A surface crowded with arginines poses an awkward chemical problem: a binder must accommodate long, flexible, charged side chains while also covering the leucines and prolines between them. Such was this site on a pyridoxamine 5'-phosphate oxidase family protein from Actinomycetes. All structures and binding outcomes here were computed, and none came from an assay.

Target sequence: MSPSEATSPAARHAPAGRPGLPAPRPIAQRRADTERLLAQERHLWLASKGPRPHMVPLSYVFDGGVITMLTRRSGRTARNLAANGLVRAAFGAATDVVLIDGTVKLTDPADAPPEVRARHARLPLDPDRVEDAVSVCLTPRRVQAWRNFGEMPDRVIMHDGVWLV

Starting minibinder, 90 residues: GPDDDPEERARRRRRGRRMFDRAYRTYLRLRDAVRAGREADDDDVQALAEYPFYVTSAIDNDDFDAIDPRFFEQQEPFQDVLDEIRRRRQ

The two are predicted to dock like this:
Amino acid sequence: MSPSEATSPAARHAPAGRPGLPAPRPIAQRRADTERLLAQERHLWLASKGPRPHMVPLSYVFDGGVITMLTRRSGRTARNLAANGLVRAAFGAATDVVLIDGTVKLTDPADAPPEVRARHARLPLDPDRVEDAVSVCLTPRRVQAWRNFGEMPDRVIMHDGVWLV
Amino acid sequence: GPDDDPEERARRRRRGRRMFDRAYRTYLRLRDAVRAGREADDDDVQALAEYPFYVTSAIDNDDFDAIDPRFFEQQEPFQDVLDEIRRRRQ
Repeated sequence: MSPSEATSPAARHAPAGRPGLPAPRPIAQRRADTERLLAQERHLWLASKGPRPHMVPLSYVFDGGVITMLTRRSGRTARNLAANGLVRAAFGAATDVVLIDGTVKLTDPADAPPEVRARHARLPLDPDRVEDAVSVCLTPRRVQAWRNFGEMPDRVIMHDGVWLV
Repeated sequence: GPDDDPEERARRRRRGRRMFDRAYRTYLRLRDAVRAGREADDDDVQALAEYPFYVTSAIDNDDFDAIDPRFFEQQEPFQDVLDEIRRRRQ
């Protein structure tokens, strides 16, 4: 369900016969709402490029502007990412859209930098105790966020890794 | 092929049931510790966290015989108890 009733005037002319479209959130508010969503959710959907489309849920931590995940090195996702690190991730409900395009770096958990190891510690799983674990770090390059039709024209809130606040 | 072998599929299902049973018993110990205000056992926390990680990995490989269907009712309780323990340790 759309998050709001059409109780506010649209930011631009509403189409004839459809008055009262919700005003779009300012981009700064969409960034803040996106970051809150990323902090609150436990899982994302990760799309990776393989011989066919591949999409699986993964647990994650959002910290320091990056998304840190763990998966098995022997899994299809890890194999896809080793061959092509370009991904899309989806968060939350389809009626409150957040999509992140970005690049992935795979790291042996034992070799991960201190800040990445600190992010692993915010998950209950200790990857050093799991033989086949690999750290997956997604760096966002493009973020799209919208909750209603009025937000779709300006849905991009990060471009080339830079927030468009 | 190996994925069509009924005996191999049955072995994967039995292993999945045993892994779930162990995870569920671990969950009960952790849930009881949280309810009682006792410190959670680190080995139990790790063991429970490993189960959803392996389920996600099985999904990643289309190996659904390895997943006990009872997990889908327990996914949120498992995650909730782990999240609560993490929150209390902060």

The first step changed D to L at position 62, in the loop after the binder's second helix, and the predicted effect was strongly negative. The aspartate had formed a salt bridge with target R76, which leucine could not replace. The variant could not be placed reliably on the target, suggesting that this charge pair helped anchor it.

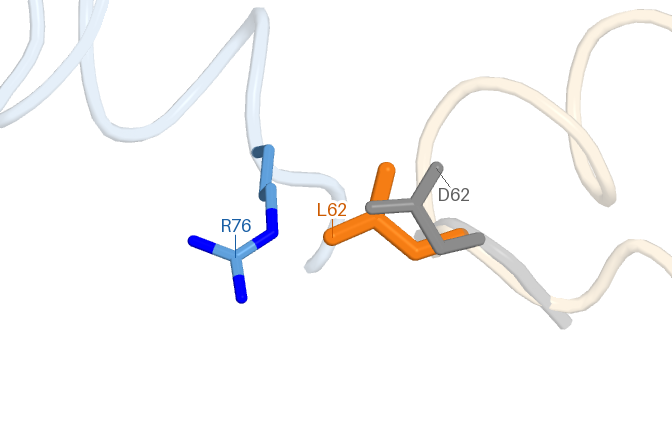
D to L at position 62 beside target R76, with the old side chain gray, the new one orange and target residues blue. Here and below, any dashes link polar atoms that lie close in one sampled model; the description keeps to bonds found in a majority of the models.

With F to M at position 53, in the second helix, predicted binding stayed about the same, and the starting design remained the running best. The ring had rested against target L70, T71, R72, L125, V130 and A133. Methionine lost R72 and A133 but kept the rest, apparently enough to cover this largely apolar patch.

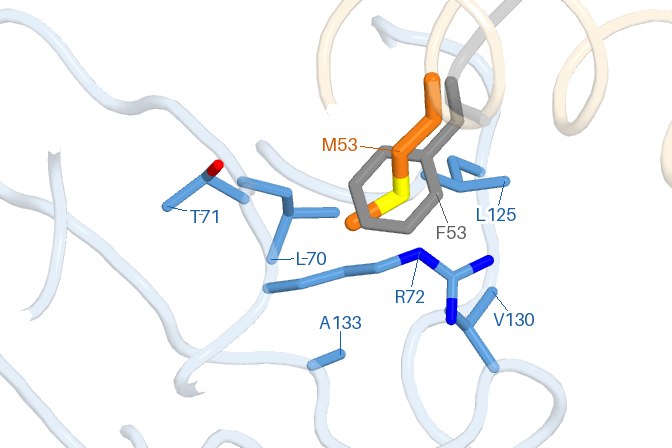
F to M at position 53, among target L70, T71, R72, L125, V130 and A133.

Next door, Y to D at position 54 was predicted to bind far better and became the running best. Tyrosine had only grazed target R72, whereas aspartate formed a salt bridge with it. That pairing seemed to outweigh the packing lost between binder F53 and target A133, and between binder D60 and target G75.

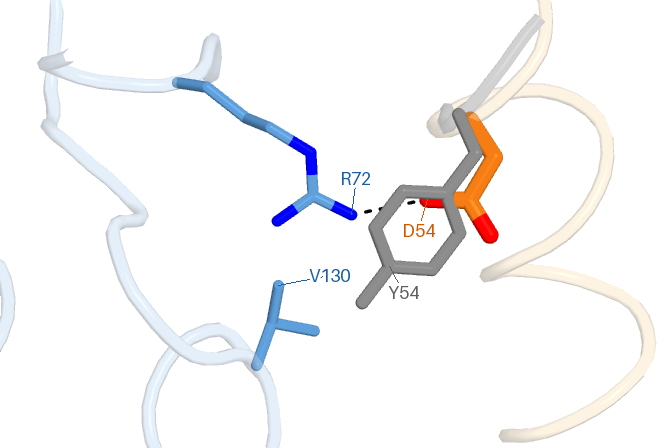
Y to D at position 54, with target R72 and V130.

Earlier in the same helix, D to E at position 43 had a large negative predicted effect. Both acids paired with target R129, and the variant even gained a salt bridge from binder D62 to target R76 relative to the running best. The contacts did not explain the loss, and aspartate stayed.

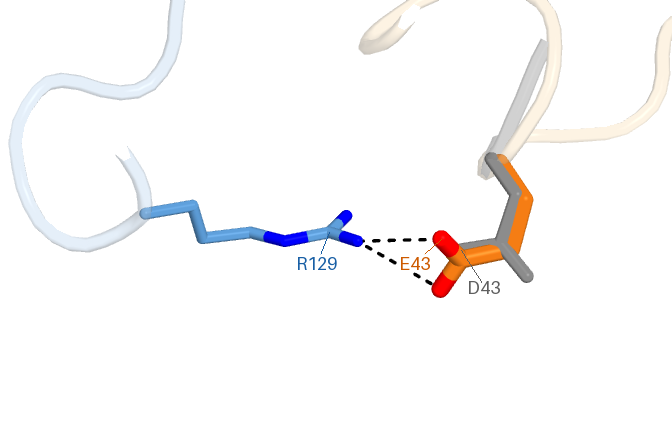
D to E at position 43, with target R129.

The next step combined F to P at position 64, in a loop, with Q to D at position 79, in the third helix. It was predicted to bind much worse. Aspartate still lay against target R42 but lacked glutamine's hydrogen bond to target H43, and binder E50 lost contact with target V130. Neither residue at position 64 touched the target consistently, though proline might have distorted the loop. Either change could have been responsible.

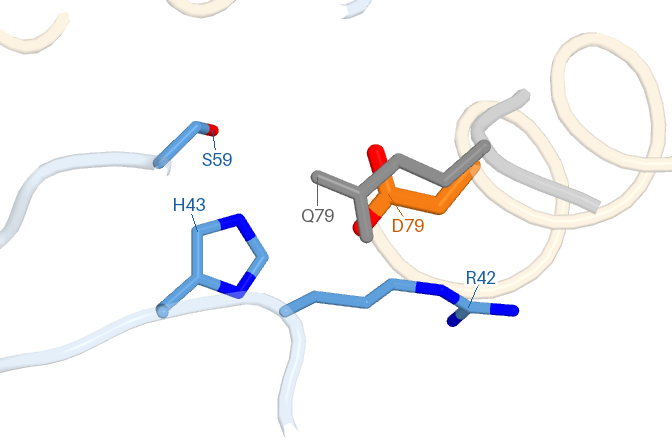
Q to D at position 79, with target R42, H43 and S59.

For Q to E at position 79 together with R to M at position 86, both in the third helix, the predicted effect was positive, and both were carried forward. Glutamate, which matches glutamine in length, kept the hydrogen bond to target H43 and added a salt bridge to R42. At position 86, arginine had hardly reached target A121 and R122, while methionine settled against R122, L123 and P124. Binder V45 and Q46 also gained packing on target P124 and L125, respectively. Better charge matching and wider apolar contact were both plausible causes, which this step could not separate.

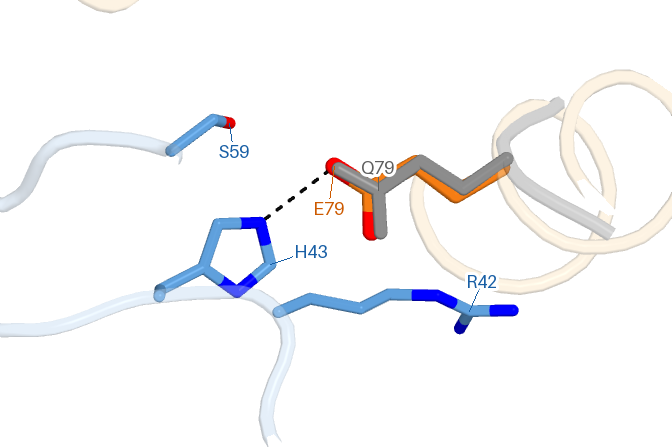
Q to E at position 79, with target R42, H43 and S59.

Changing A to Y at position 49, in the second helix, gave a design predicted to bind far worse. Tyrosine touched the same target residues as alanine, P124 and L125. With no new partners to show for its bulk, the ring probably crowded a close fit.

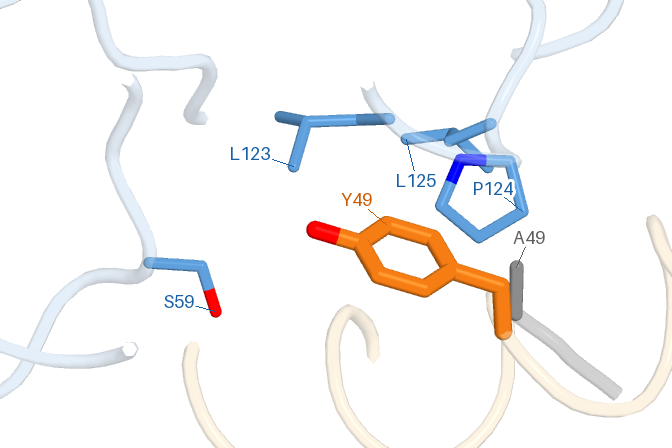
A to Y at position 49, with target S59, L123, P124 and L125.

Further along that helix, S to W at position 57 came with D to N at position 60, and the predicted effect was sharply negative. Serine had hydrogen-bonded to target R72. Aspartate had bonded to target H54 and T77 and to the backbone of R76 and T77. No dependable bound structure emerged, so the cause could have been tryptophan's size, the loss of the carboxylate, or both.

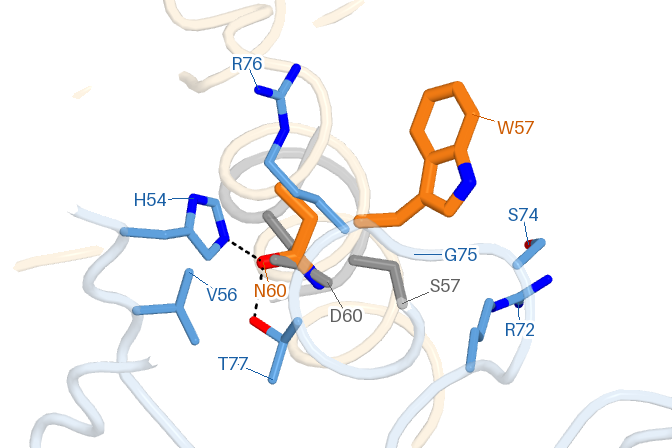
S to W at position 57 and D to N at position 60, with target H54, R72, R76 and T77.

At the binder's C-terminus, Q to R at position 90 left predicted binding essentially unchanged and was not kept. Glutamine had brushed target R122, and arginine put a like charge near it. A mobile chain end may have made that repulsion easy to tolerate.

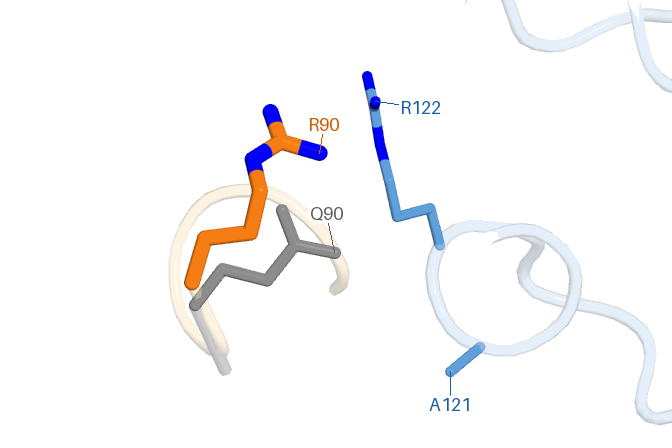
Q to R at position 90, with target A121 and R122.

The design with N to I at position 61, at the end of the second helix, was predicted to bind much worse. Asparagine had hydrogen-bonded to the backbone of target R76, while isoleucine only skimmed G75 and R76. Binder V45 also lost target P124, and binder M86 lost target L123, hinting at a shift that spread across the interface.

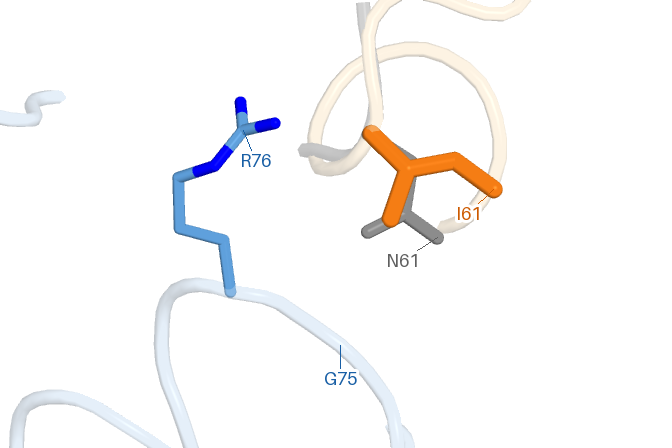
N to I at position 61, with target G75 and R76.

A step from T to E at position 56, also in the second helix, had a positive predicted effect and gave a new running best. Threonine had made only marginal contact with target P57 and L58. Glutamate lay along L58 and S59 on that target strand and hydrogen-bonded to both the side chain and backbone of S59. Its extra length apparently brought these polar groups within reach.

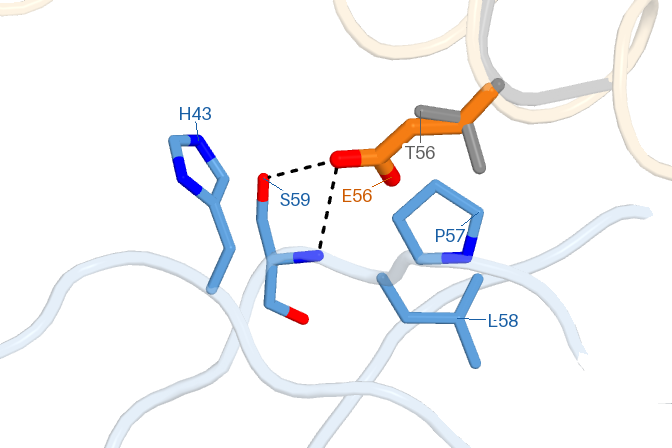
T to E at position 56, with target H43, P57, L58 and S59.

When F to M at position 53 was paired with D to T at position 60, the design was predicted to bind far worse. It had no trustworthy placement on the target. Because the methionine alone had been neutral in an earlier design, suspicion fell on threonine, which probably could not reproduce aspartate's hydrogen bonds to target H54, R76 and T77.

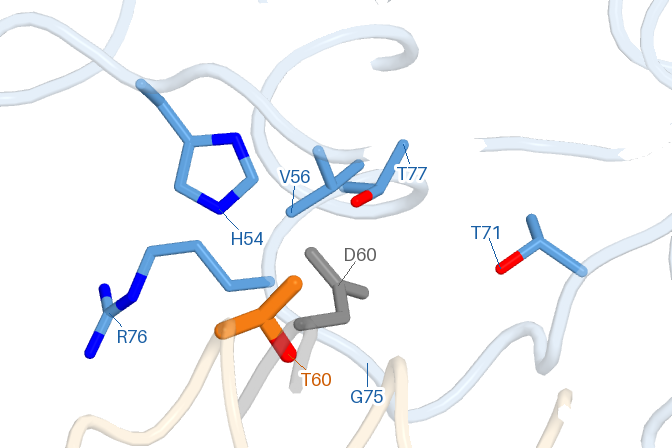
D to T at position 60, with target H54, V56, R76 and T77.

Made alone, D to L at position 60 had a strongly negative predicted effect. Leucine traded the whole hydrogen-bond network for packing against target V56. Binder E56 also lost its bond to the side chain of target S59, and binder N61 its bond to the target R76 backbone. A carboxylate is well suited to receiving backbone NH groups, and a need for one here would fit all three replacements tried.

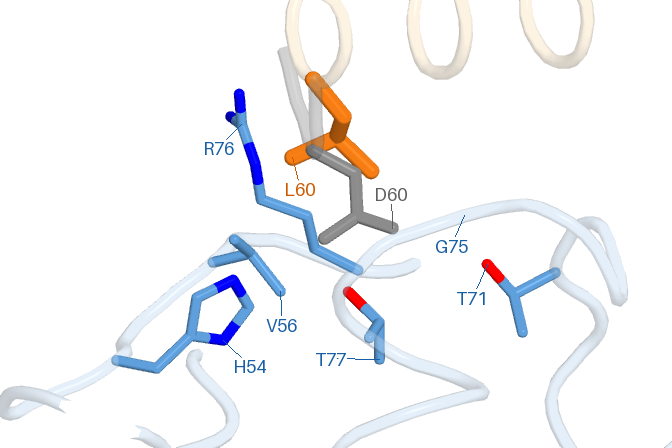
D to L at position 60, with target H54, V56, R76 and T77.

Combining N to D at position 61 with M to K at position 86 made no appreciable difference to predicted binding, so the running best stood. Aspartate, unlike isoleucine, preserved the bond to the target R76 backbone. Lysine exchanged methionine's packing on target L123 and P124 for hydrogen bonds to the backbone of A121 and L123. Binder V45 and L82 lost target P124, and binder D62 lost its salt bridge. Gains and losses may have cancelled.

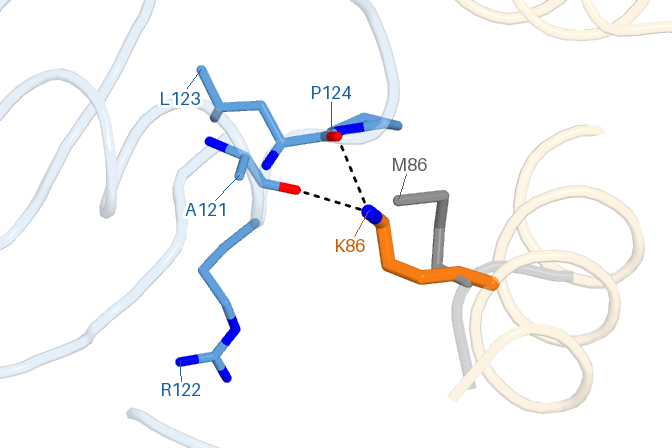
M to K at position 86, with target A121, R122, L123 and P124.

In the first helix, E to D at position 8 was predicted to be neutral and was not retained. Neither acid had lasting contact with the target, so shortening the side chain presumably disturbed little.

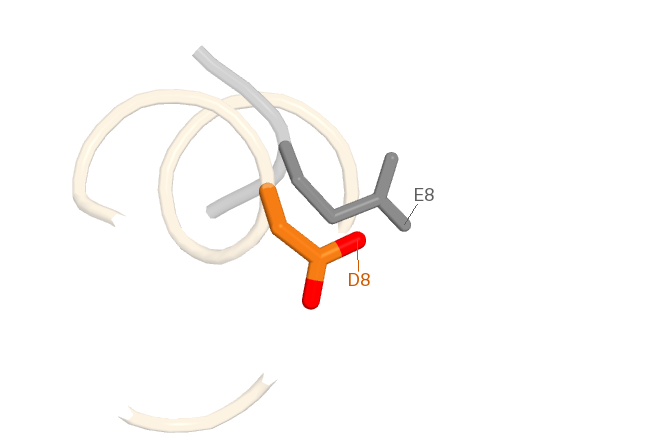
E to D at position 8, with no target residue near enough to draw.

For E to A at position 56 with S to R at position 57, the predicted effect was large and negative, and the bound arrangement was uncertain. Alanine removed the group that had bonded to target S59, while arginine put bulk and positive charge where serine had sat against target R72. Either or both could have done the harm.

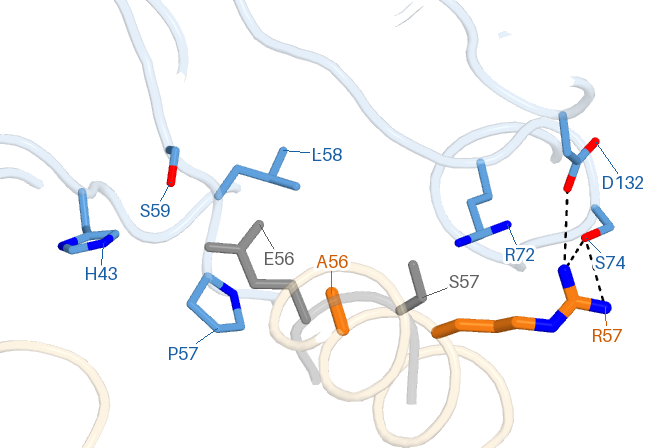
E to A at position 56 and S to R at position 57, with target L58, S59 and R72.

The best design overall carried Y to D at position 54, T to E at position 56, Q to E at position 79 and R to M at position 86. It was predicted to bind far better than the start, with a confidently modelled interface.

Final sequence: GPDDDPEERARRRRRGRRMFDRAYRTYLRLRDAVRAGREADDDDVQALAEYPFDVESAIDNDDFDAIDPRFFEQQEPFEDVLDEIMRRRQ

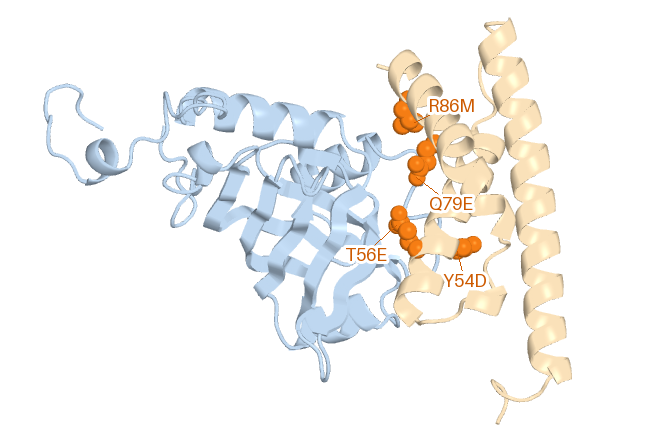
The final complex, with the target pale blue, the binder pale orange and side chains that differ from the start as orange spheres.

For this target, the predictions favored acids facing the arginines: binder D43 at target R129, D54 at R72, D62 at R76, and E79, D80 and D83 around R42. Length appeared to matter as well as charge, since aspartate was much preferred to glutamate at position 43. They also favored well-placed hydrogen bonds, from binder D60 to target H54, R76 and T77, from binder E56 to target S59, and from a small polar residue at position 61 to the target R76 backbone.

The apolar patches were covered by a small side chain at binder position 49, phenylalanine or methionine at 53, and V45, L82 and M86 around target P124, although lysine at 86 was tolerated alongside aspartate at 61. The predictions argued against bulk at position 49 and hydrophobic replacements at 60 through 62, and less certainly against large residues at 57, which were tried only in pairs of changes.